Engineer: A phenylalanine on a target helix, with binder side chains gathered around it, marks this site. The target is a rubrerythrin diiron-binding domain-containing protein from Candidatus Thorarchaeota.

Its sequence is: MSEATSHQHLLKLALTTAANQYDFYLKAADAATTPQVKALLMVLADTEGELVERIRLMMSTGILDAIEEVAKDTFSYDEPDPTPFGMDRTPFARSNPDTDPRLYVCNKALEKEFSGFTFYRSISSRAKSEVIRRLFEYFVSIKSQQIKRIRRVCSTF

The starting 65-residue minibinder is: MDEKTKEKIDELVQEYINGEITAPELLDKAWEVLDDDDDESLEVIFKVYNFVTGDEDPFLEVVKR

Structure prediction before any mutation:
Amino acid sequence: MSEATSHQHLLKLALTTAANQYDFYLKAADAATTPQVKALLMVLADTEGELVERIRLMMSTGILDAIEEVAKDTFSYDEPDPTPFGMDRTPFARSNPDTDPRLYVCNKALEKEFSGFTFYRSISSRAKSEVIRRLFEYFVSIKSQQIKRIRRVCSTF
Amino acid sequence: MDEKTKEKIDELVQEYINGEITAPELLDKAWEVLDDDDDESLEVIFKVYNFVTGDEDPFLEVVKR
Repeated sequence: MSEATSHQHLLKLALTTAANQYDFYLKAADAATTPQVKALLMVLADTEGELVERIRLMMSTGILDAIEEVAKDTFSYDEPDPTPFGMDRTPFARSNPDTDPRLYVCNKALEKEFSGFTFYRSISSRAKSEVIRRLFEYFVSIKSQQIKRIRRVCSTF
Repeated sequence: MDEKTKEKIDELVQEYINGEITAPELLDKAWEVLDDDDDESLEVIFKVYNFVTGDEDPFLEVVKR
């Protein structure tokens, strides 16, 4: 089996995951009425769309070739900061959309992306195959960048 | 994957549905039960992850505000 056809089932699962997150963020951005929230959701959707295209490239050219081509400068990642926004408020107020819709959206997006970060890292840290390890390290790096984007935007709210 | 492992995963998913554990707790516990990176284990953990991240209705309601 050639490298190009390796792990096709796993890549289809990852493609579905990224496509679902792209569709979700795009749908949420289309519905959003607050310009700052809409802009954040569009950036998150754009990144998921790029990930979808990268996974399609992996399916056609192989995981390592696709990663090396694009991720030479972006393969590494910083440890993300999962601290909720609005720590000067009660946990109830932070999670209650009636209290502050923008704070709610920020914290939910952070939770979603941090969940993805920990999910992908749990795979990469357990992987026995170098190909699987590098694939999920790449996904981890993408989620780290998403968390940074959330923090940049949501710190201005 | 044997039937005992499938039963443990099903129990964990039910605990999550019942509100007894959070999504991060479900994923950590599921991974402890699977403890492998073979295709079948990865498929299961992906399905669990996709299940817990699919409940977005409250988020979509709030962004409209």

How do they meet?

Analyst: Every structure and outcome here is computed rather than measured, so effects on binding are plausible guesses at most. That phenylalanine is the target's Phe119, contacted by Ile45, Phe46 and Tyr49 of binder helix 3. Helix 2 lies alongside, while helix 4 reaches a second patch around the target's Phe24. Each variant is compared with the parent sequence, meaning the best design so far.

Engineer: What does D39V do in helix 3?

Analyst: It ranks about level with the parent sequence. The binder's Asp39 has no steady partner, whereas valine rests against the target's Met1, Ser6 and His9. The added contact brings no clear benefit, and the change is not kept.

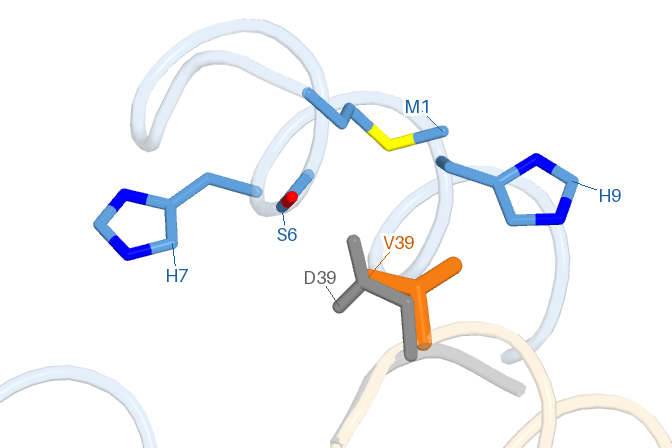
D39V near target Met1, Ser6 and His9, with the old side chain gray, the new one orange and target residues blue. These views use one predicted model apiece and draw its polar contacts as dashes; only those that persist from model to model count as bonds in the text.

Engineer: How about L27G in helix 2, with D39N and L42E?

Analyst: That variant ranks far lower and has no reliable placement on the target. The binder's Leu42 normally lies against target Leu10 and Ile123, a greasy spot that probably suits a carboxylate poorly. Glycine could also loosen helix 2, but the effects cannot be separated.

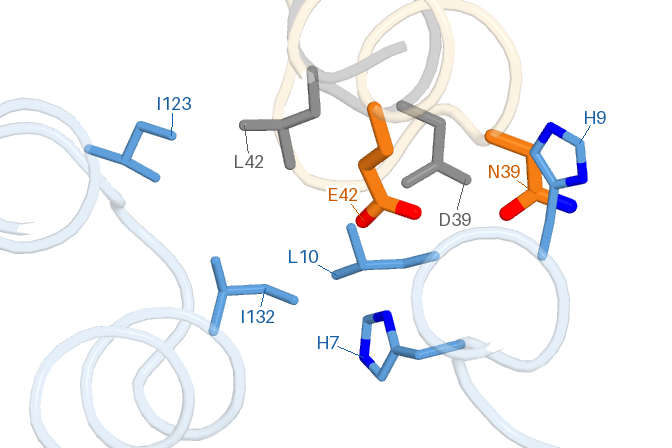
L42E and D39N with target His9, Leu10 and Ile123.

Engineer: And L42K and N50E, plus F59Y in helix 4?

Analyst: Far lower too, with no trustworthy bound structure. Binder position 42 again takes a charge, so either sign may be unwelcome there. The variant also alters the binder's Asn50, which hydrogen-bonds to target Thr17, and adds a hydroxyl to a ring nestled among target Phe24, Leu41 and Val105.

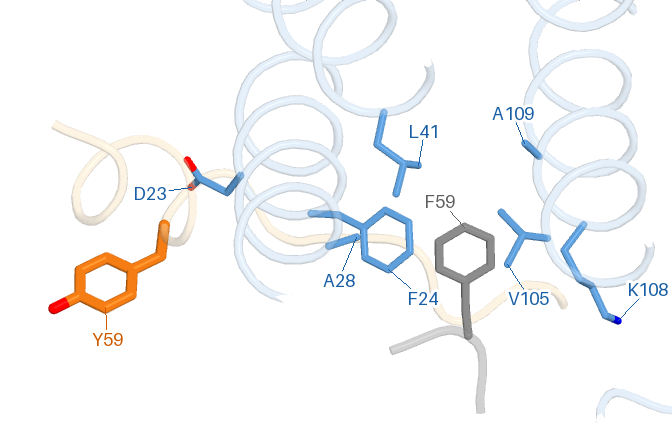
F59Y laid onto the earlier pose, among target Phe24, Ala28, Leu41 and Val105.

Engineer: What if the loop change D36N accompanies F46V and Y49F?

Analyst: The design ranks far lower, and its docking is uncertain. The binder's Phe46 spans target Leu10, Leu13, Phe119 and Phe136, a hollow that valine is probably too small to fill. The binder also gives up Tyr49's hydroxyl and the charge that pairs Asp36 with target Lys128.

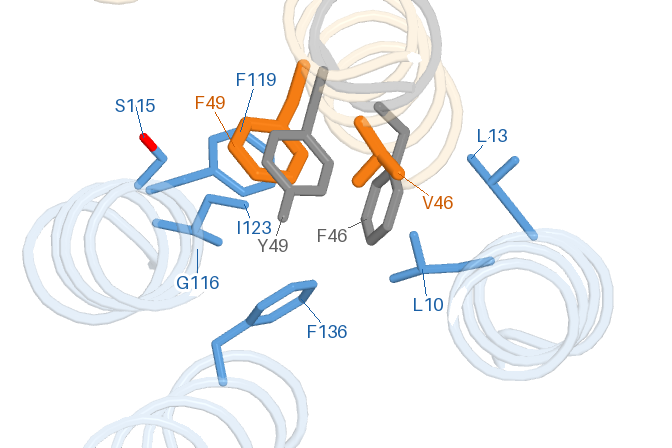
F46V and Y49F beside target Leu10, Leu13, Phe119 and Phe136.

Engineer: Where does W31Q with F46A and V63M land?

Analyst: Far lower, without a convincing complex. Alanine removes the ring at binder position 46, and glutamine replaces the tryptophan covering target Ser122, Ile123 and Arg126. Lost aromatic packing is a likely cause, though the longer methionine near target Ala28 and Ala32 may contribute.

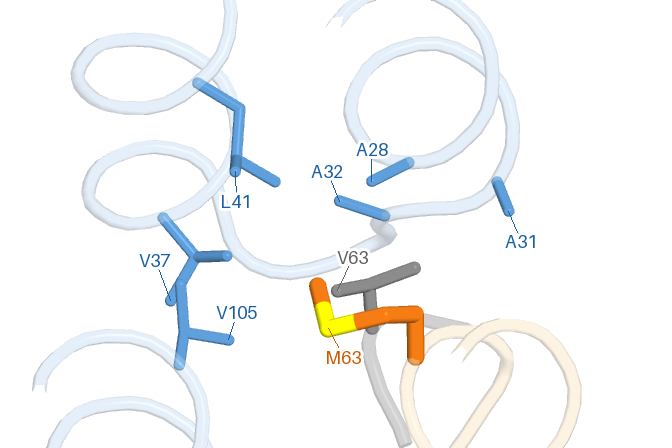
V63M near target Ala28, Ala31 and Ala32.

Engineer: What about E56K alone, in the loop after helix 3?

Analyst: The rank is essentially unchanged. The binder's Glu56 leans on target Phe24, while lysine finds no lasting partner. Binder Asp57 gains a hydrogen bond to target Tyr104, and binder Glu43 loses its bond to target His9. These may offset each other, and the parent sequence stays.

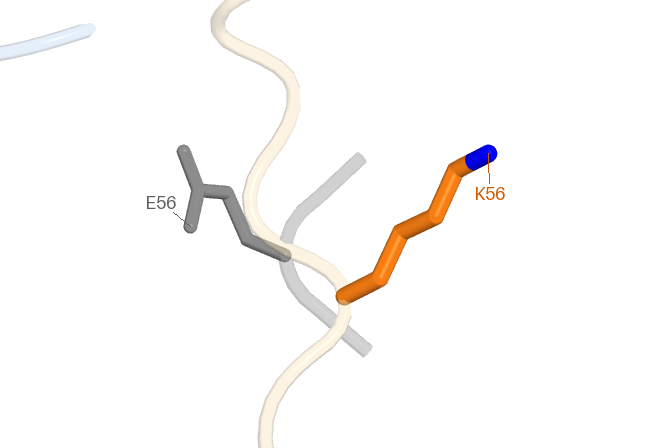
E56K, with the old binder laid onto the new pose and no target residue close enough to draw.

Engineer: Suppose the changes are W31E, E43W and Y49N.

Analyst: Then it ranks far lower, and no dependable arrangement emerges. The binder's Tyr49 lies across target Thr17, Gly116 and Phe119. Glycine leaves room on a helix for a flat ring, which asparagine probably cannot replace. The binder's Trp31 ring and Glu43 carboxylate disappear too, so the cause is unresolved.

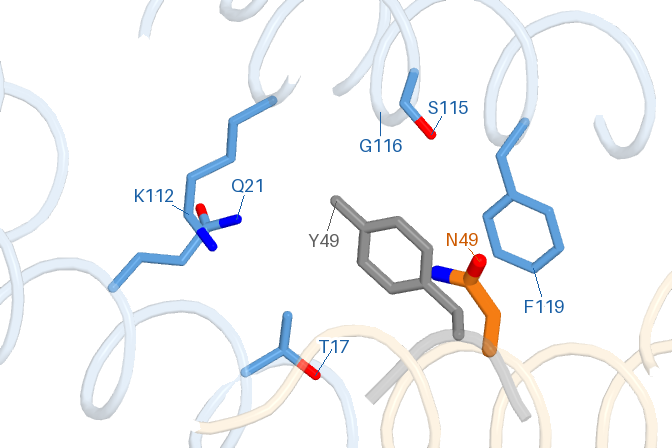
Y49N facing target Thr17, Gly116 and Phe119.

Engineer: Does R65V, at the binder's tip, matter?

Analyst: It ranks about the same and is not adopted. The binder's Arg65 hydrogen-bonds with target Thr33 and the backbone of target Pro97, whereas valine only grazes target Pro101. Those terminal bonds seem to count for little.

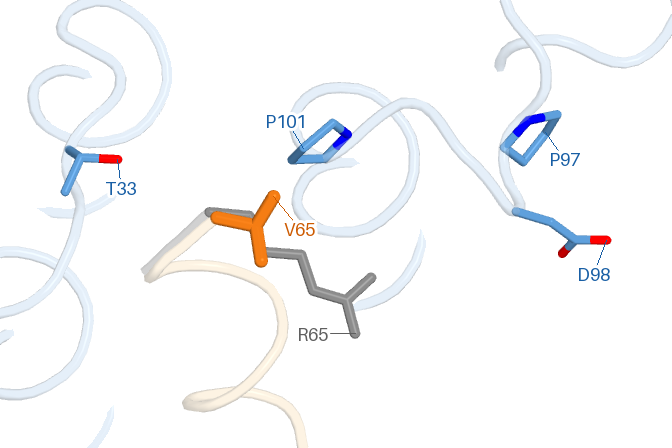
R65V near target Thr33, Pro97 and Pro101.

Engineer: What comes of E43Y, N50Y and E56V?

Analyst: A far lower rank, with the binder's position unsettled. Bulky rings replace the side chains that hydrogen-bond to target His9 and Thr17, and may crowd helix 3 off its seat. Valine also replaces the glutamate beside target Phe24, with an unknown share in the result.

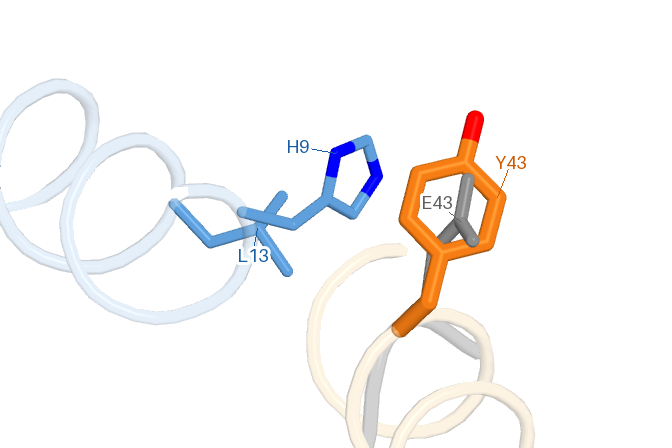
E43Y beside target His9 and Leu13.

Engineer: And P58A, V63R and R65K, in and around helix 4?

Analyst: That variant roughly ties with the parent sequence, which stays. The binder shifts: its Arg63 meets target Tyr104, whereas Val63 sits by target Ala28 and Ala32, and its Ala58 and Lys65 have no stable partners. Binder Phe59 leaves target Phe24, Ala28 and Leu41, suggesting that this end can rearrange at little cost.

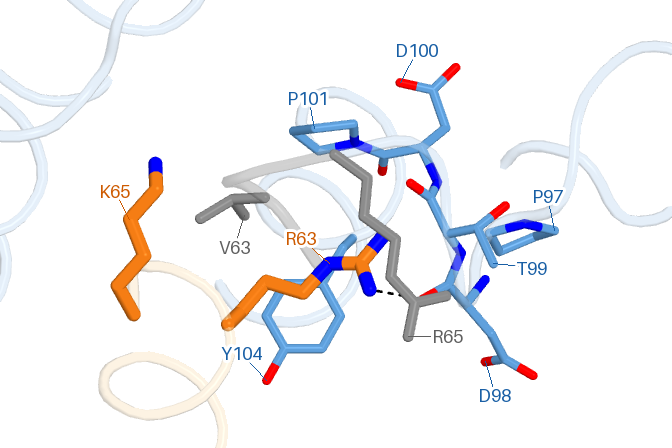
V63R and R65K near target Pro97, Pro101 and Tyr104, with the old binder laid onto the new pose.

Engineer: How do L27Y, W31V and E43F fare?

Analyst: Together they rank far lower, leaving no credible docking. Valine offers much less surface than tryptophan to target Ile123, phenylalanine cannot keep the hydrogen bond to target His9, and tyrosine adds bulk near target Ser115. Any of these could be responsible.

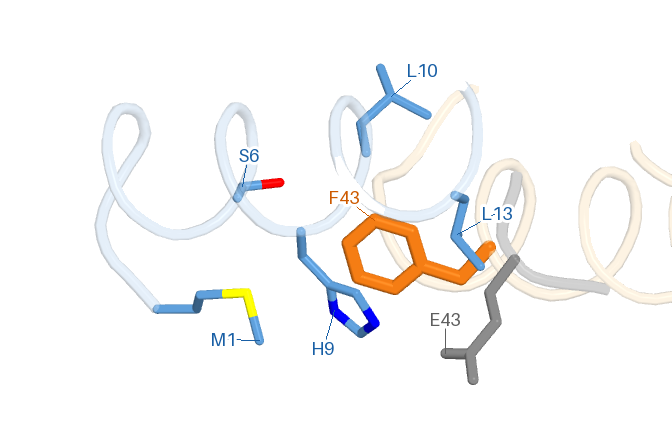
E43F among target Ser6, His9, Leu10 and Leu13.

Engineer: What happens with D37I, F59Y and R65N?

Analyst: The rank hardly moves, so none is kept. In a shifted complex, binder loop position 37 trades target Lys128 for Arg126, the new tyrosine merely brushes target Asn20, and the asparagine holds no steady contact. Tyrosine at binder position 59 can evidently be tolerated, although here it sits outside the original pocket.

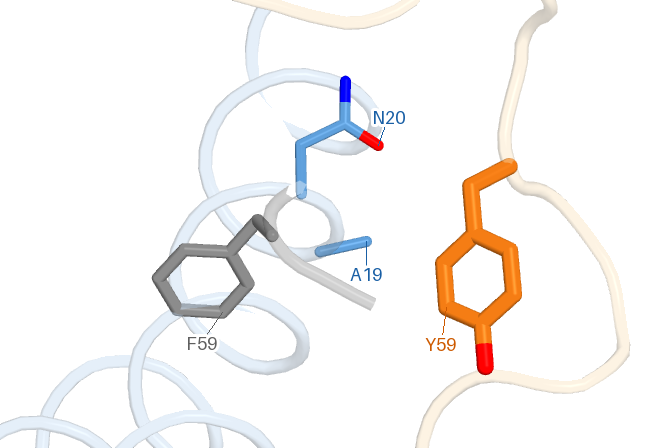
F59Y near target Ala19 and Asn20, with the old binder laid onto the new pose.

Engineer: What about W31F alone, in helix 2?

Analyst: It ranks higher and becomes the parent sequence. Phenylalanine keeps tryptophan's contacts with target Ser122, Ile123 and Arg126, adds target Phe119, and hydrogen-bonds through its backbone to that arginine. The smaller ring seems to fit more snugly while staying aromatic. Binder Arg65 loses its bond to target Thr33.

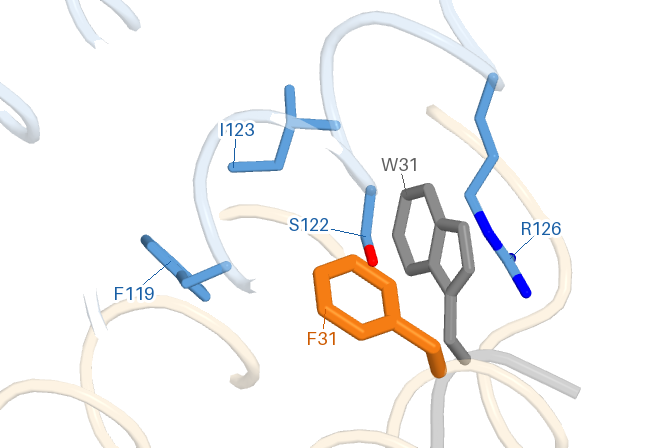
W31F with target Phe119, Ser122, Ile123 and Arg126.

Engineer: On that background, what do A23T, L34D and D37E do?

Analyst: The variant ranks lower and is dropped. Binder Thr23 skims target Ser115 just as alanine does, and binder Asp34 loses leucine's faint touch on target Arg126. Yet the glutamate gains contact with target Ala127, Lys128 and Ile132, so the contacts do not readily explain the decline.

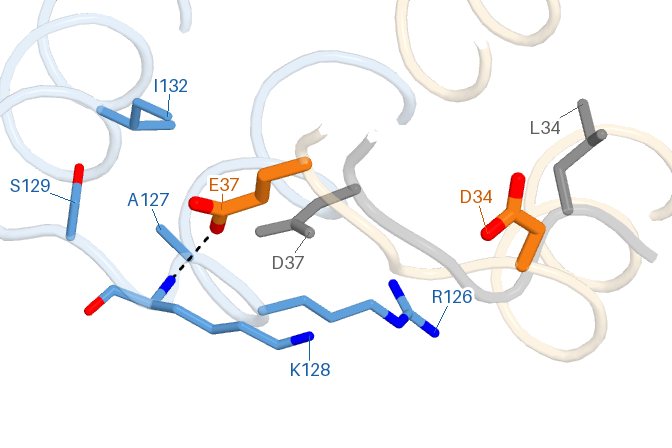
D37E and L34D near target Arg126, Ala127, Lys128 and Ile132.

Engineer: And A23Q with E43N and F46Q?

Analyst: It ranks far lower, with no clear way of sitting on the target. Glutamine puts a polar amide where the binder's Phe46 meets target Leu10, Leu13 and Phe119. That fits a need for a large nonpolar group, as the valine and alanine variants suggest, though each carries other changes.

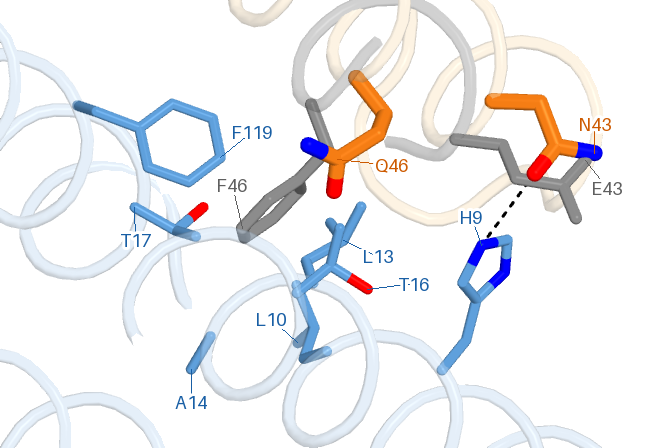
F46Q and E43N beside target His9, Leu10, Leu13 and Phe119.

Engineer: How about D37L, with T53I and G54S at the end of helix 3?

Analyst: This ranks higher, and all three pass into the parent sequence. Binder Leu37 rests on target Arg126, whereas aspartate only flanks target Lys128. Binder Ile53 swaps threonine's hydrogen bond to target Gln21 for packing and keeps the backbone bond to target Lys112, which the serine scarcely reaches. Added nonpolar contact may explain the gain, but no change is isolated.

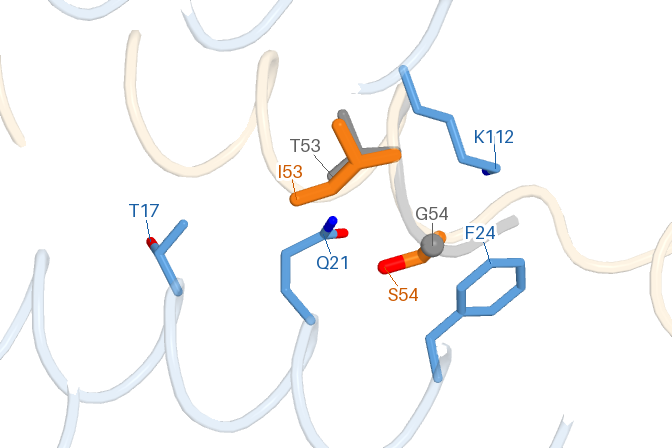
T53I and G54S with target Thr17, Gln21, Phe24 and Lys112.

Engineer: Where do Y49V, E56L and F59Y leave the design?

Analyst: Far lower, with its bound geometry in doubt. Valine removes the ring over target Gly116 and Phe119, and leucine cannot form the salt bridge that binder Glu56 now makes with target Lys27. Since F59Y is tolerated in another combination, those losses are the likelier causes.

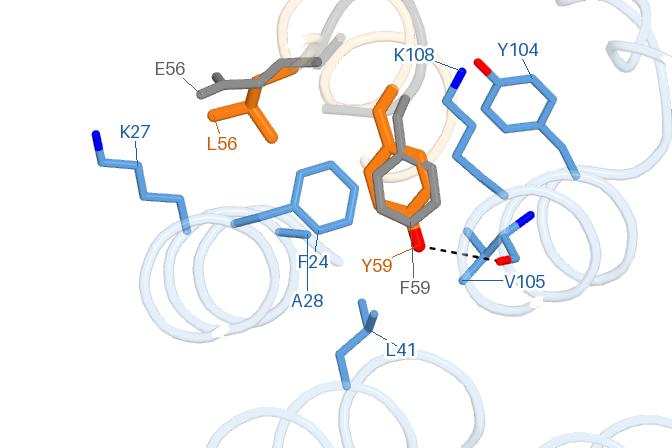
F59Y and E56L near target Phe24, Lys27, Leu41 and Val105.

Engineer: What do D28K, E56D and K64R give?

Analyst: A variant that ranks higher and is carried forward. Binder Asp56 preserves the contact with target Phe24 and the salt bridge to target Lys27. Binder Lys28 has no regular partner, and Arg64 makes lighter contact than lysine with target Ala31 and Thr33. Elsewhere, binder Thr22 and Pro24 gain packing against target Phe92 and Glu111 respectively, so the benefit may be indirect.

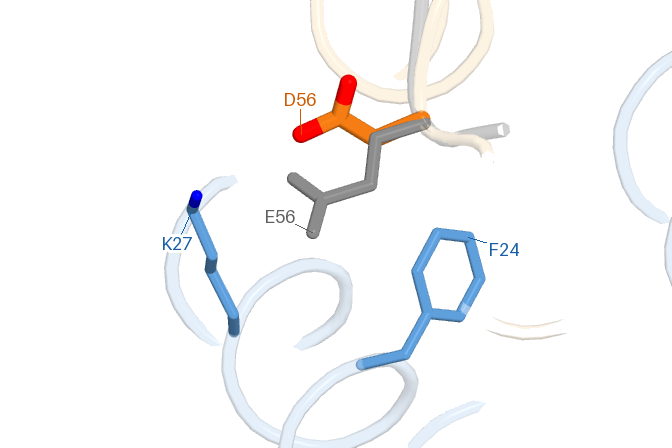
E56D beside target Phe24 and Lys27.

Engineer: Which design is best overall?

Analyst: That last one, which ranks far higher than the start and has a confidently predicted interface. It carries D28K, W31F, D37L, T53I, G54S, E56D and K64R.

Its sequence is: MDEKTKEKIDELVQEYINGEITAPELLKKAFEVLDDLDDESLEVIFKVYNFVISDDDPFLEVVRR

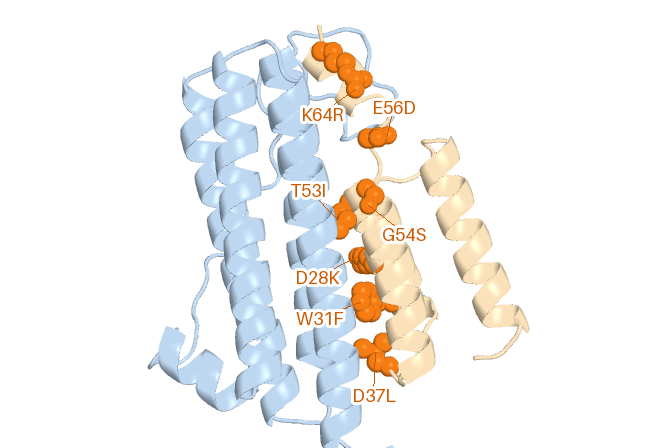
The final complex, with the target pale blue, the binder pale orange and side chains that differ from the start as orange spheres.

Engineer: So what does this target want from a binder?

Analyst: The predictions favor a nonpolar, aromatic cluster around the target's Phe119 and Leu10. On the binder, that means phenylalanine at 31 and 46, tyrosine at 49, and aliphatic side chains at 27, 42 and 45. Only Phe31 has its advantage shown by a single change. Around that core, the favored binder has Leu37 against target Arg126, Ile53 against target Gln21, and polar side chains at 43 and 50 to hydrogen-bond with target His9 and Thr17.

At the second patch, it places Phe59 among target Phe24, Leu41 and Val105, with an acidic residue at 56 near target Lys27, though this region and the tail are more forgiving. Judging from combined changes, the predictions argue against a charge at binder position 42, small or polar replacements for the rings at 31, 46 and 49, and bulky aromatics at 43 and 50.